# Reading a nanobody interface on an archaeal winged helix regulator

The starting design is a nanobody (VHH) modelled against a winged helix-turn-helix transcriptional regulator from Archaea. Every structure and binding outcome here is a computer prediction, with no laboratory measurement behind it.

Target: MSIDGVIRYSDCLINIVMVADAGCENMVTDKVKRELEMLKRHLIILKHVMENEPIGILKLAEETGIPSHKVRYSLRVLEQEGLIAASAPGAVTTERTEAFLRDLDIAIDGLQETVRGLKEIKLER

Starting nanobody: QVQLVESGGGLVQAEGSLRLSCLVSGDIPDLKTGGWYRQAPGKQREFVARINRNGRTKYADSVRGRFTISKDNSKKTLYLQMGSLQPEDTAVYYCRLFNSPPYWGQGTQVTVSS

Computed backbone of the complex, before any changes:
């Protein structure tokens, strides 16, 4: 990476030659922003499962306003993490859900501190 | 403004029973999902029980079979029936509503003597 200390051999390299730095910085922070938005969607869906379990994909989509294919994806992620399980009448929470929720505030506070730390890095000119 | 007030705590002998109540007052049309948490001195607050809008219940392993959560939407009240109490159940018990933002009560002390 650091051979020329400048530019990766990538689409970002091509963009720097043709377009200002804004393109590469947007790619970096936009990716993190999209991951946070996905986390928010997962948590919204988890909250609705907790409140209305058992509940199916179509009902979740109706109540959250989230498209059903995104609801299905979030349920798959939550199931892989052990936070929900499938059942005949719909998605339900598991015993691991409460442990996850207990630790979530600490994890979110840590993310906030990390973001605050990024602002302390002054990349000026 | 929504307020939650717990009652029914106190001192009880081991193997005894207590029933906690959580009266919800203020501008809320009905109860949805509510629960009970507890915190012993020097420990993290831990989940005890939850009852959702459909009446489905969940319990921490440490209380399963001994505690029963219920609600009465007409009285805007959550209940926790605690049986076979042990000294390890000694804690401040808090009720919670799972609204956004969540509402918490001030807590009620339960002390189980050996």
């Amino acid at each position: 990476m650091s051979i020329d200390g400048v530019i990766r051999y990538s689409d970002c390299l091509i963009n720097i030659v043709m377009v200002a730095d804004a393109g590469c910085e947007n790619m970096v922070t936009d990716k993190v922003k999209r991951e946070l938005e996905m986390l928010k969607r997962h948590l919204i869906i988890l909250k609705h499962v907790m409140e209305n379990e058992p509940i199916g994909i179509l009902k979740l989509a109706e109540e959250t306003g989230i498209p059903s294919h995104k609801v299905r994806y979030s349920l798959r992620v939550l199931e892989q993490e052990g936070l929900i399980a499938a059942s005949a009448p719909g998605a339900v929470t598991t015993e691991r859900t409460e442990a996850f929720l207990r630790d979530l505030d600490i994890a979110i506070d840590g993310l906030q501190e990390t973001v605050r730390g990024l602002k302390e890095i002054k990349l000026e000119r | 403004q929504v307020q939650l007030v717990e009652s029914g705590g106190g001192l009880v002998q081991a193997e005894g029973s207590l029933r906690l109540s959580c009266l919800v007052s203020g501008d809320i049309p009905d109860l949805k999902t509510g629960g009970w948490y507890r915190q012993a001195p020097g420990k993290q607050r831990e989940f005890v029980a939850r009852i959702n809008r459909n009446g489905r219940t969940k319990y921490a392993d440490s209380v399963r079979g001994r505690f029963t959560i219920s609600k009465d939407n007409s009285k805007k009240t959550l209940y926790l029936q605690m049986g076979s109490l042990q000294p390890e159940d000694t804690a401040v018990y808090y009720c919670r509503l799972f609204n956004s933002p969540p509402y918490w009560g001030q807590g009620t002390q339960v002390t189980v003597s050996s």

Numbering runs sequentially along each chain and follows no antibody scheme.

The nanobody sits across two stretches of the target: a helix end and loop around Met50 to Pro54, and a strand leading into a helix, from Val92 to Glu98. The site is rich in glutamate. The binder's CDR2 loop supplies many of the contacts, with others from CDR1, CDR3 and the framework. Each step is compared with the parent sequence, meaning the best design so far.

## CDR2 and its neighbours

Step 1. How would you classify the variant with tyrosines in place of binder Arg53 and Phe98: affinity-enhancing, affinity-reducing or neutral?

Prediction: Affinity-reducing. In the parent, Arg53 hydrogen-bonds to target Glu51 and Asn52 and forms a salt bridge with Glu63, while Phe98 rests on target Met50. The variant has no reliable pose, and neither mutation can be singled out.

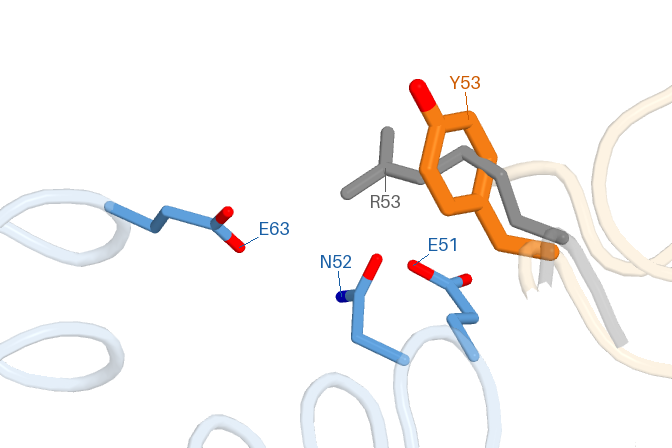
Tyrosine in place of Arg53, overlaid on the parent's pose near Glu51, Asn52 and Glu63, with the old side chain gray, the new one orange and target residues blue. In every panel, a dashed line is a polar contact in that particular model; the discussion ignores those that don't recur across predictions.

Step 2. What happens to binding with tyrosine in place of binder Arg56?

Prediction: Binding increases. Arginine lies against target Pro54 alone, whereas tyrosine covers Glu53, Pro54 and Val92. A broad ring probably suits this partly nonpolar patch, outweighing contacts lost at binder Thr33 and Asn54. Tyr56 joins the parent sequence.

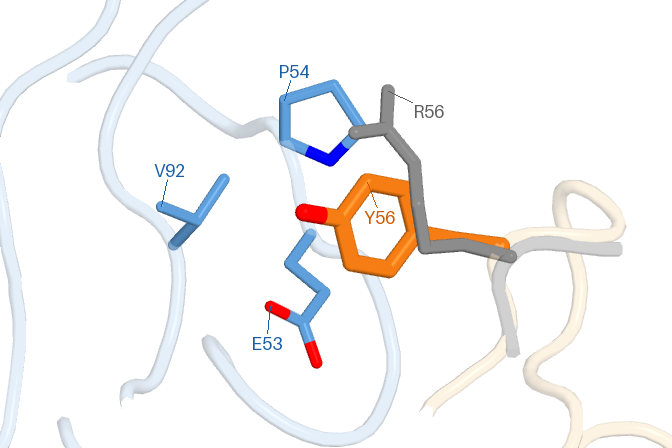
Tyrosine in place of Arg56, beside target Glu53, Pro54 and Val92.

Step 3. Is alanine in place of binder Asn52, with tyrosine in place of Phe98, harmful or helpful?

Prediction: Very harmful. No dependable pose emerges. The binder's Asn52 hydrogen-bonds to the backbone of target Glu51 and Glu53, which alanine's methyl group cannot do. That is a plausible cause, although the ring against target Met50 changes too.

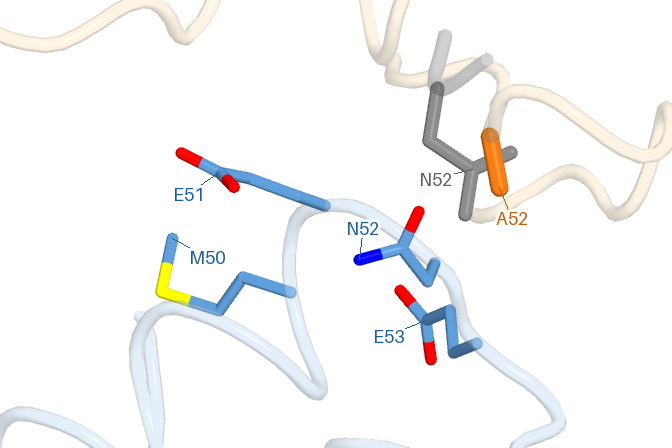
Alanine in place of binder Asn52, near target Met50 through Glu53.

Step 4. With tryptophan in place of binder Lys58, does binding go down?

Prediction: Yes, it goes down. Lysine lies against target Thr93 and hydrogen-bonds to its backbone. The variant's placement is uncertain, but the rigid double ring may be too bulky here.

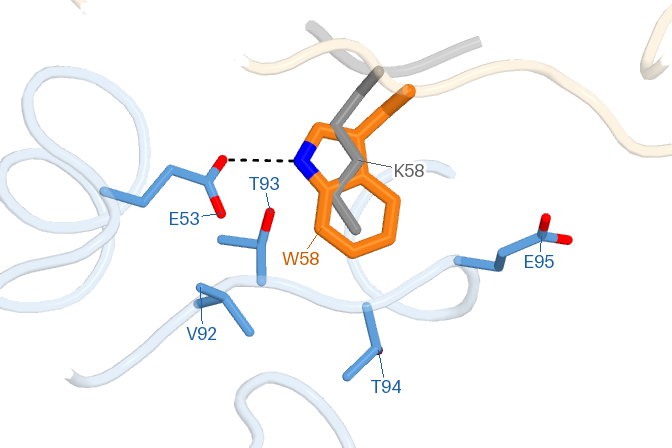
Tryptophan in place of Lys58, near target Glu53 and Val92 through Glu95.

Step 5. Does serine in place of binder Arg50 enhance affinity, reduce it or leave it alone?

Prediction: It greatly reduces affinity, leaving no trustworthy pose. Arg50 ties both target stretches together, forming salt bridges with Glu53 and Glu98, hydrogen-bonding to Thr93 and leaning on Met50. Serine presumably lacks the reach and charge to do this.

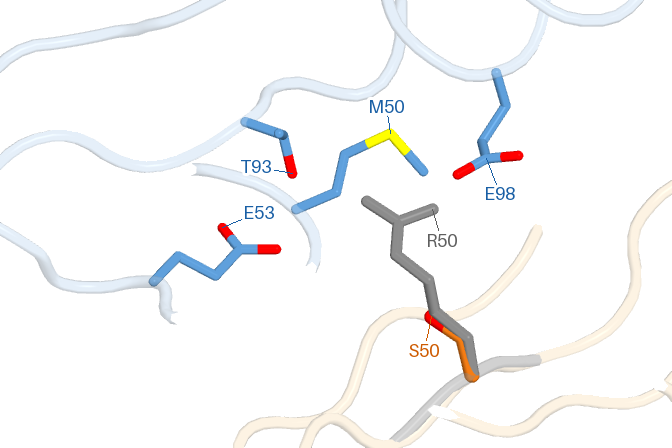
Serine in place of Arg50, overlaid on the parent's pose near target Met50, Glu53, Thr93 and Glu98.

Step 6. Suppose we put arginine in place of binder Asn52. What happens to binding?

Prediction: Binding decreases sharply, and the model cannot settle on a pose. Positive charge might seem suited to an acidic site, but asparagine bonds to the target's backbone at close range. Arginine is probably too long for that space.

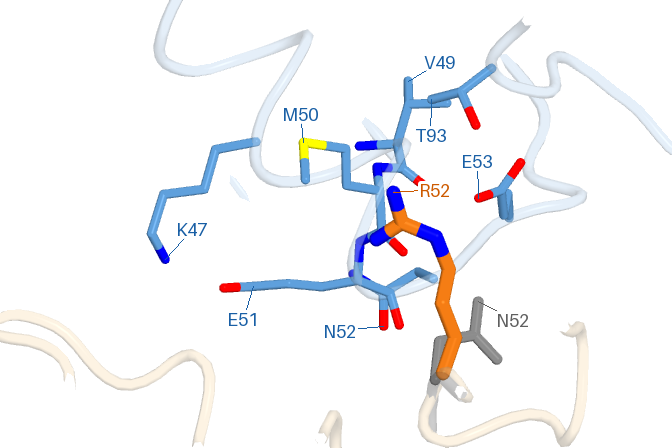
Arginine in place of binder Asn52, overlaid on the parent's pose near target Met50 through Glu53.

## CDR1, CDR3 and the edges of the site

Step 7. Does valine in place of binder Thr33 help or harm the complex?

Prediction: It helps. Threonine only grazes target Glu51, while valine packs against it. Swapping a hydroxyl for a methyl probably suits the nonpolar stem of that glutamate. Binder Lys32 also gains contact with Glu51, and Arg50 packs against target Glu98. Val33 is carried forward.

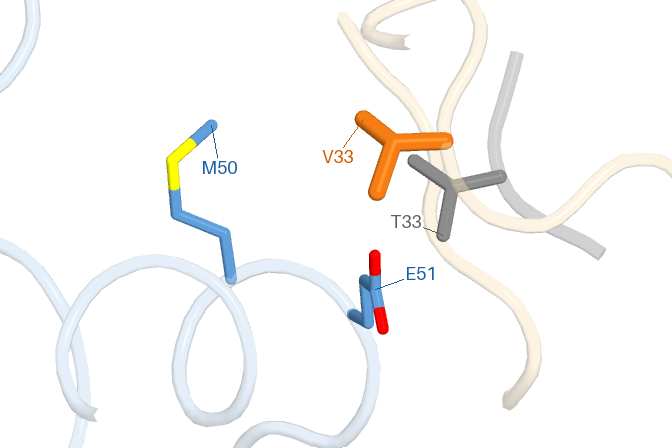
Valine in place of Thr33, beside target Met50 and Glu51.

Step 8. With leucine in place of binder Lys58 and tyrosine in place of Phe98, does binding go down?

Prediction: No, it goes up. Position 58 trades a hydrogen bond to the target's Thr93 backbone for packing on Thr94. Tyr98 keeps the contact with target Met50, adds Glu98 and Leu101, and hydrogen-bonds to Glu98, as binder Tyr37 now does too.

These gains apparently outweigh several losses, including the salt bridge from binder Arg64 to target Glu95. Both mutations enter the parent sequence, and their shares of the credit cannot be separated.

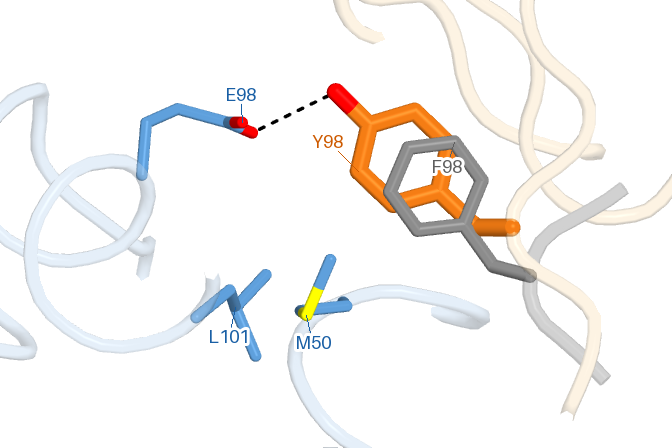
Tyrosine in place of Phe98, beside target Met50, Glu98 and Leu101.

Step 9. Is leucine in place of binder Tyr56 affinity-enhancing, affinity-reducing or neutral?

Prediction: Strongly affinity-reducing. Leucine keeps contact with target Glu53 but loses Pro54 and Val92, although binder Asn54 regains a hydrogen bond to the Glu53 backbone. Being nonpolar seems insufficient here without the ring's breadth.

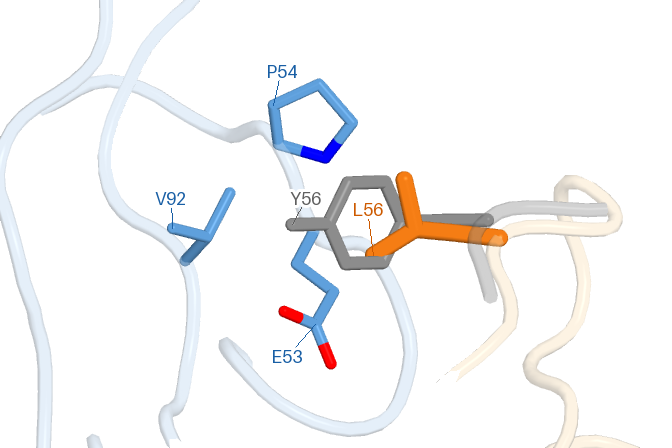
Leucine in place of Tyr56, near target Glu53, Pro54 and Val92.

Step 10. What does alanine in place of binder Thr57 do to binding?

Prediction: Binding stays about the same. Neither residue makes lasting contact with the target, which probably explains the indifference. The parent keeps Thr57.

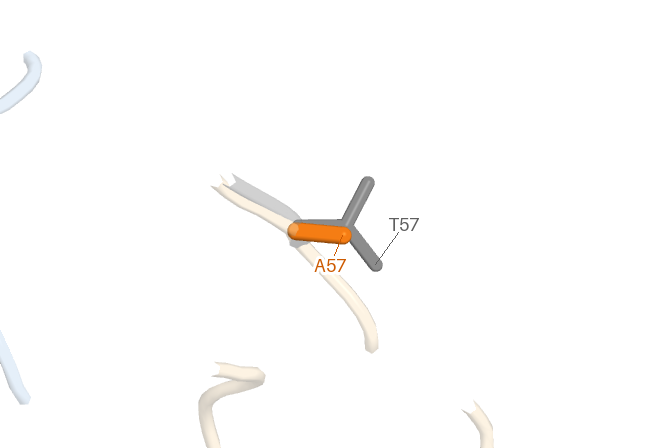
Alanine in place of Thr57, with no target residue close enough to draw.

Step 11. Is histidine in place of binder Arg53 harmful or helpful?

Prediction: Neither; it is roughly neutral. In this parent, arginine only brushes target Glu51 and Asn52. Histidine hydrogen-bonds to the Glu51 backbone and rests on Asn52, yet these contacts bring no clear gain. Arg53 stays.

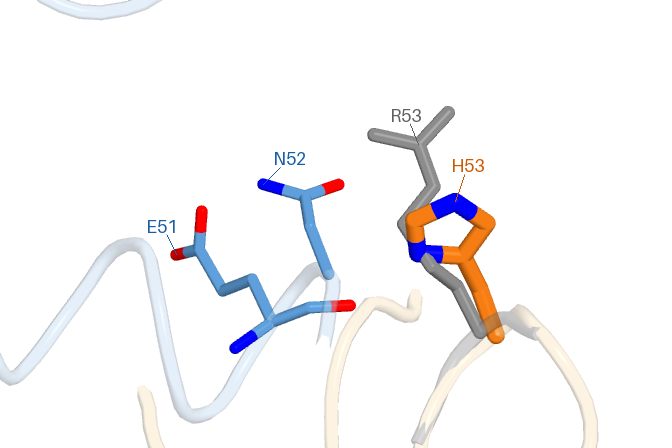
Histidine in place of Arg53, beside target Glu51 and Asn52.

## Around the target's Met50, Glu51 and Glu95

Step 12. With tyrosine in place of binder Val33 and valine in place of Arg50, does binding drop?

Prediction: Yes, steeply, and no convincing pose remains. Val33 fits against target Met50 and Glu51, where a ring might crowd, and valine at 50 cannot form arginine's salt bridges. Step 5 suggests that losing Arg50 could be enough, so Tyr33's own effect is unknown.

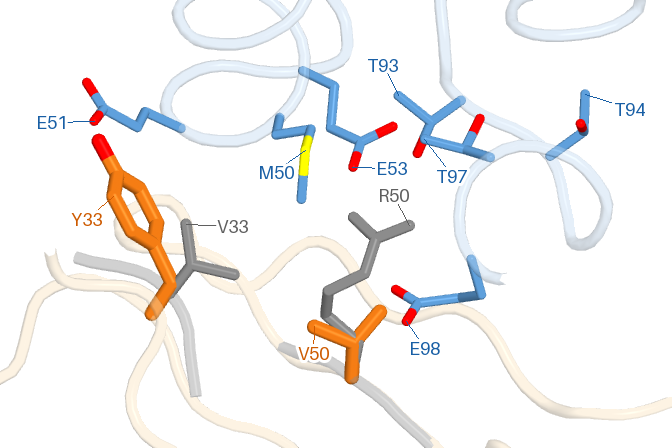
Tyrosine in place of Val33 and valine in place of Arg50, overlaid on the parent's pose near target Met50, Glu51, Glu53 and Glu98.

Step 13. How would you classify arginine in place of binder Lys32?

Prediction: Roughly neutral. Lysine packs against target Glu51. Arginine forms a salt bridge with it but also approaches the target's positive Lys47, and binder Val33 loses contact with Met50. The effects may cancel, and Lys32 stays.

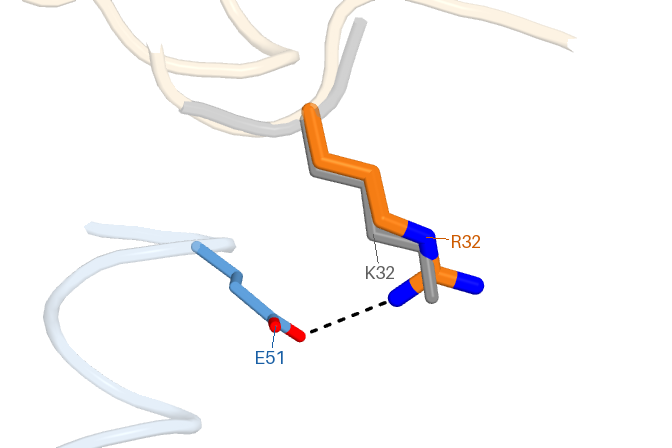
Arginine in place of Lys32, beside target Glu51.

Step 14. If we introduce histidine in place of binder Tyr59, what happens to binding?

Prediction: It hardly moves. Tyrosine only skims target Glu95 and histidine makes no persistent contact, so little seems to be at stake. The parent is unchanged.

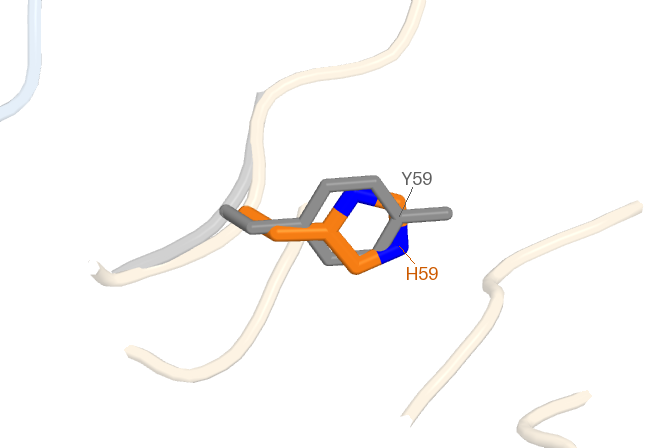
Histidine in place of Tyr59, with no target residue within drawing range.

Step 15. Is isoleucine in place of binder Asn52 helpful or harmful?

Prediction: Very harmful, with no reliable pose. Asparagine now hydrogen-bonds to the backbone of target Met50, Glu51 and Glu53. Isoleucine is similar in size but its side chain cannot make these bonds. Alongside alanine and arginine, this suggests a need for a compact polar group.

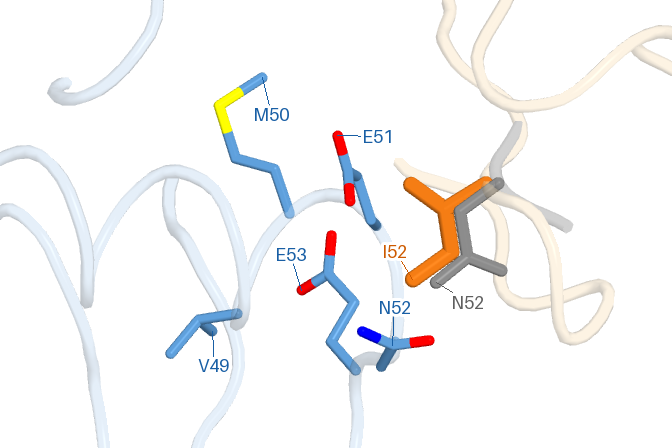
Isoleucine in place of binder Asn52, overlaid on the parent's pose near target Val49 through Glu53.

## Along the target's Thr93 to Glu98 stretch

Step 16. With tyrosine in place of binder Leu58, does binding weaken?

Prediction: Yes, it weakens. Tyrosine keeps leucine's contact with target Thr94, adds Glu95 and hydrogen-bonds to its backbone. Elsewhere, binder Arg50 gains packing on target Glu98, while Val33 loses Met50. The local contacts do not explain the decline, though a large ring may shift the binder, in keeping with the tryptophan result.

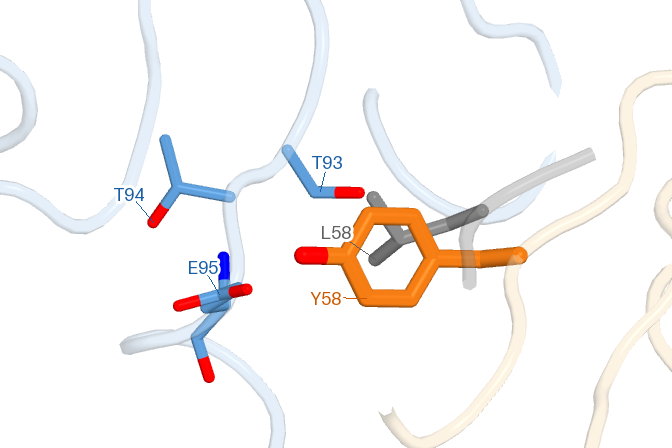
Tyrosine in place of Leu58, beside target Thr93, Thr94 and Glu95.

Step 17. Is tyrosine in place of binder Arg50, with lysine in place of Arg96, enhancing, reducing or neutral for affinity?

Prediction: Strongly reducing; the variant cannot be placed with confidence. Arg96 only grazes target Glu98, so suspicion falls on position 50, where tyrosine offers no positive charge to Glu53 and Glu98. The pairing leaves this unproven.

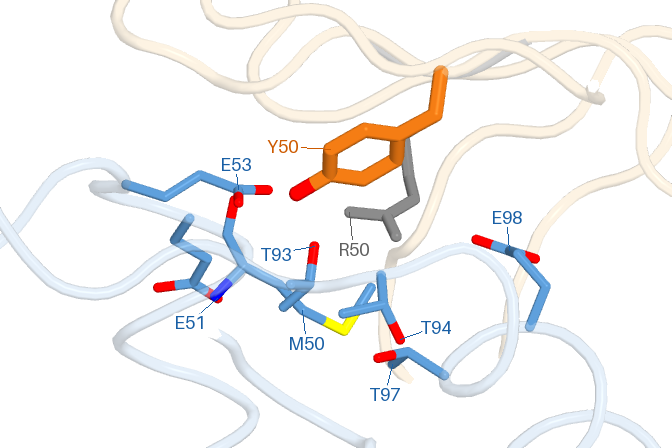
Tyrosine in place of Arg50, overlaid on the parent's pose near target Met50, Glu53, Thr93 and Glu98.

Step 18. What happens to binding with histidine in place of binder Arg50 and threonine in place of Leu58?

Prediction: It falls steeply, without a dependable pose. Histidine is shorter than arginine and usually uncharged, so it is unlikely to bridge the two target glutamates. Threonine may also offer less packing against target Thr94, and the effects cannot be separated.

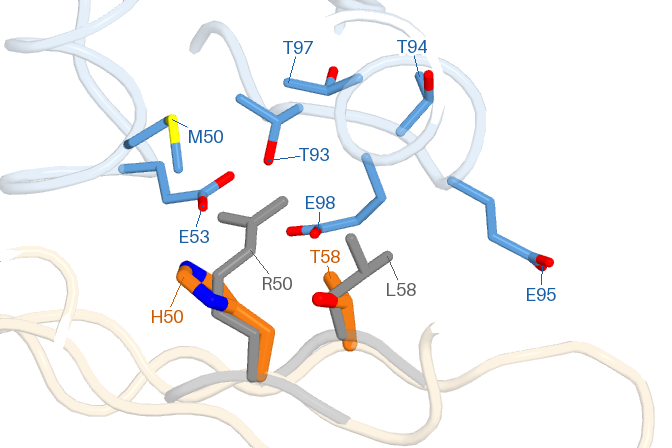
Histidine in place of Arg50 and threonine in place of Leu58, overlaid on the parent's pose near target Glu53, Thr94 and Glu98.

Step 19. Does isoleucine in place of binder Leu58 harm or help?

Prediction: Neither, to any clear degree. Packing on target Thr94 gives way to light touches on Glu53 and Thr93 through Glu95. Binder Arg50 and Asn54 gain hydrogen bonds to the target's backbone, which may compensate. Leu58 stays.

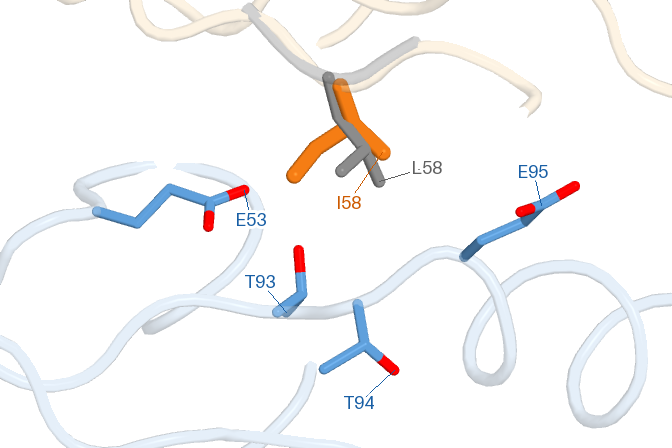
Isoleucine in place of Leu58, near target Glu53, Thr93, Thr94 and Glu95.

## What this target asks of a binder

The best design is the one from step 8, carrying Val33, Tyr56, Leu58 and Tyr98. Its interface is confidently modelled, and its predicted binding is far better than the start's.

Final nanobody: QVQLVESGGGLVQAEGSLRLSCLVSGDIPDLKVGGWYRQAPGKQREFVARINRNGYTLYADSVRGRFTISKDNSKKTLYLQMGSLQPEDTAVYYCRLYNSPPYWGQGTQVTVSS

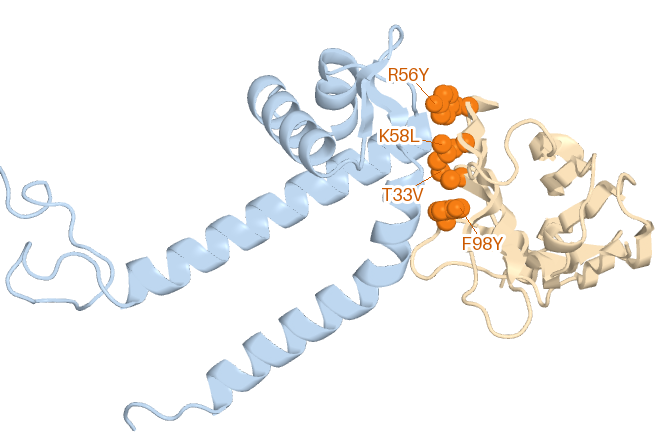
The final complex, with the target pale blue, the binder pale orange and the side chains that differ from the start as orange spheres.

The predictions favor two polar anchors on the binder: Arg50, spanning target Glu53 and Glu98, and Asn52, bonding to the backbone of target Met50, Glu51 and Glu53. Every variant that replaces either fares far worse.

Around these, they favor a small nonpolar residue at binder position 33 against target Met50 and Glu51, and a broad ring at 56 over target Glu53, Pro54 and Val92. They also favor the pairing of a medium aliphatic residue at 58, by target Thr94, with tyrosine at 98, whose hydroxyl can reach target Glu98.

They argue against large rings at binder position 58 and leucine at 56. The single mutations tried at 32, 53, 57 and 59 change little, even when they add a salt bridge or hydrogen bond, so an extra contact alone is no guarantee of better predicted binding.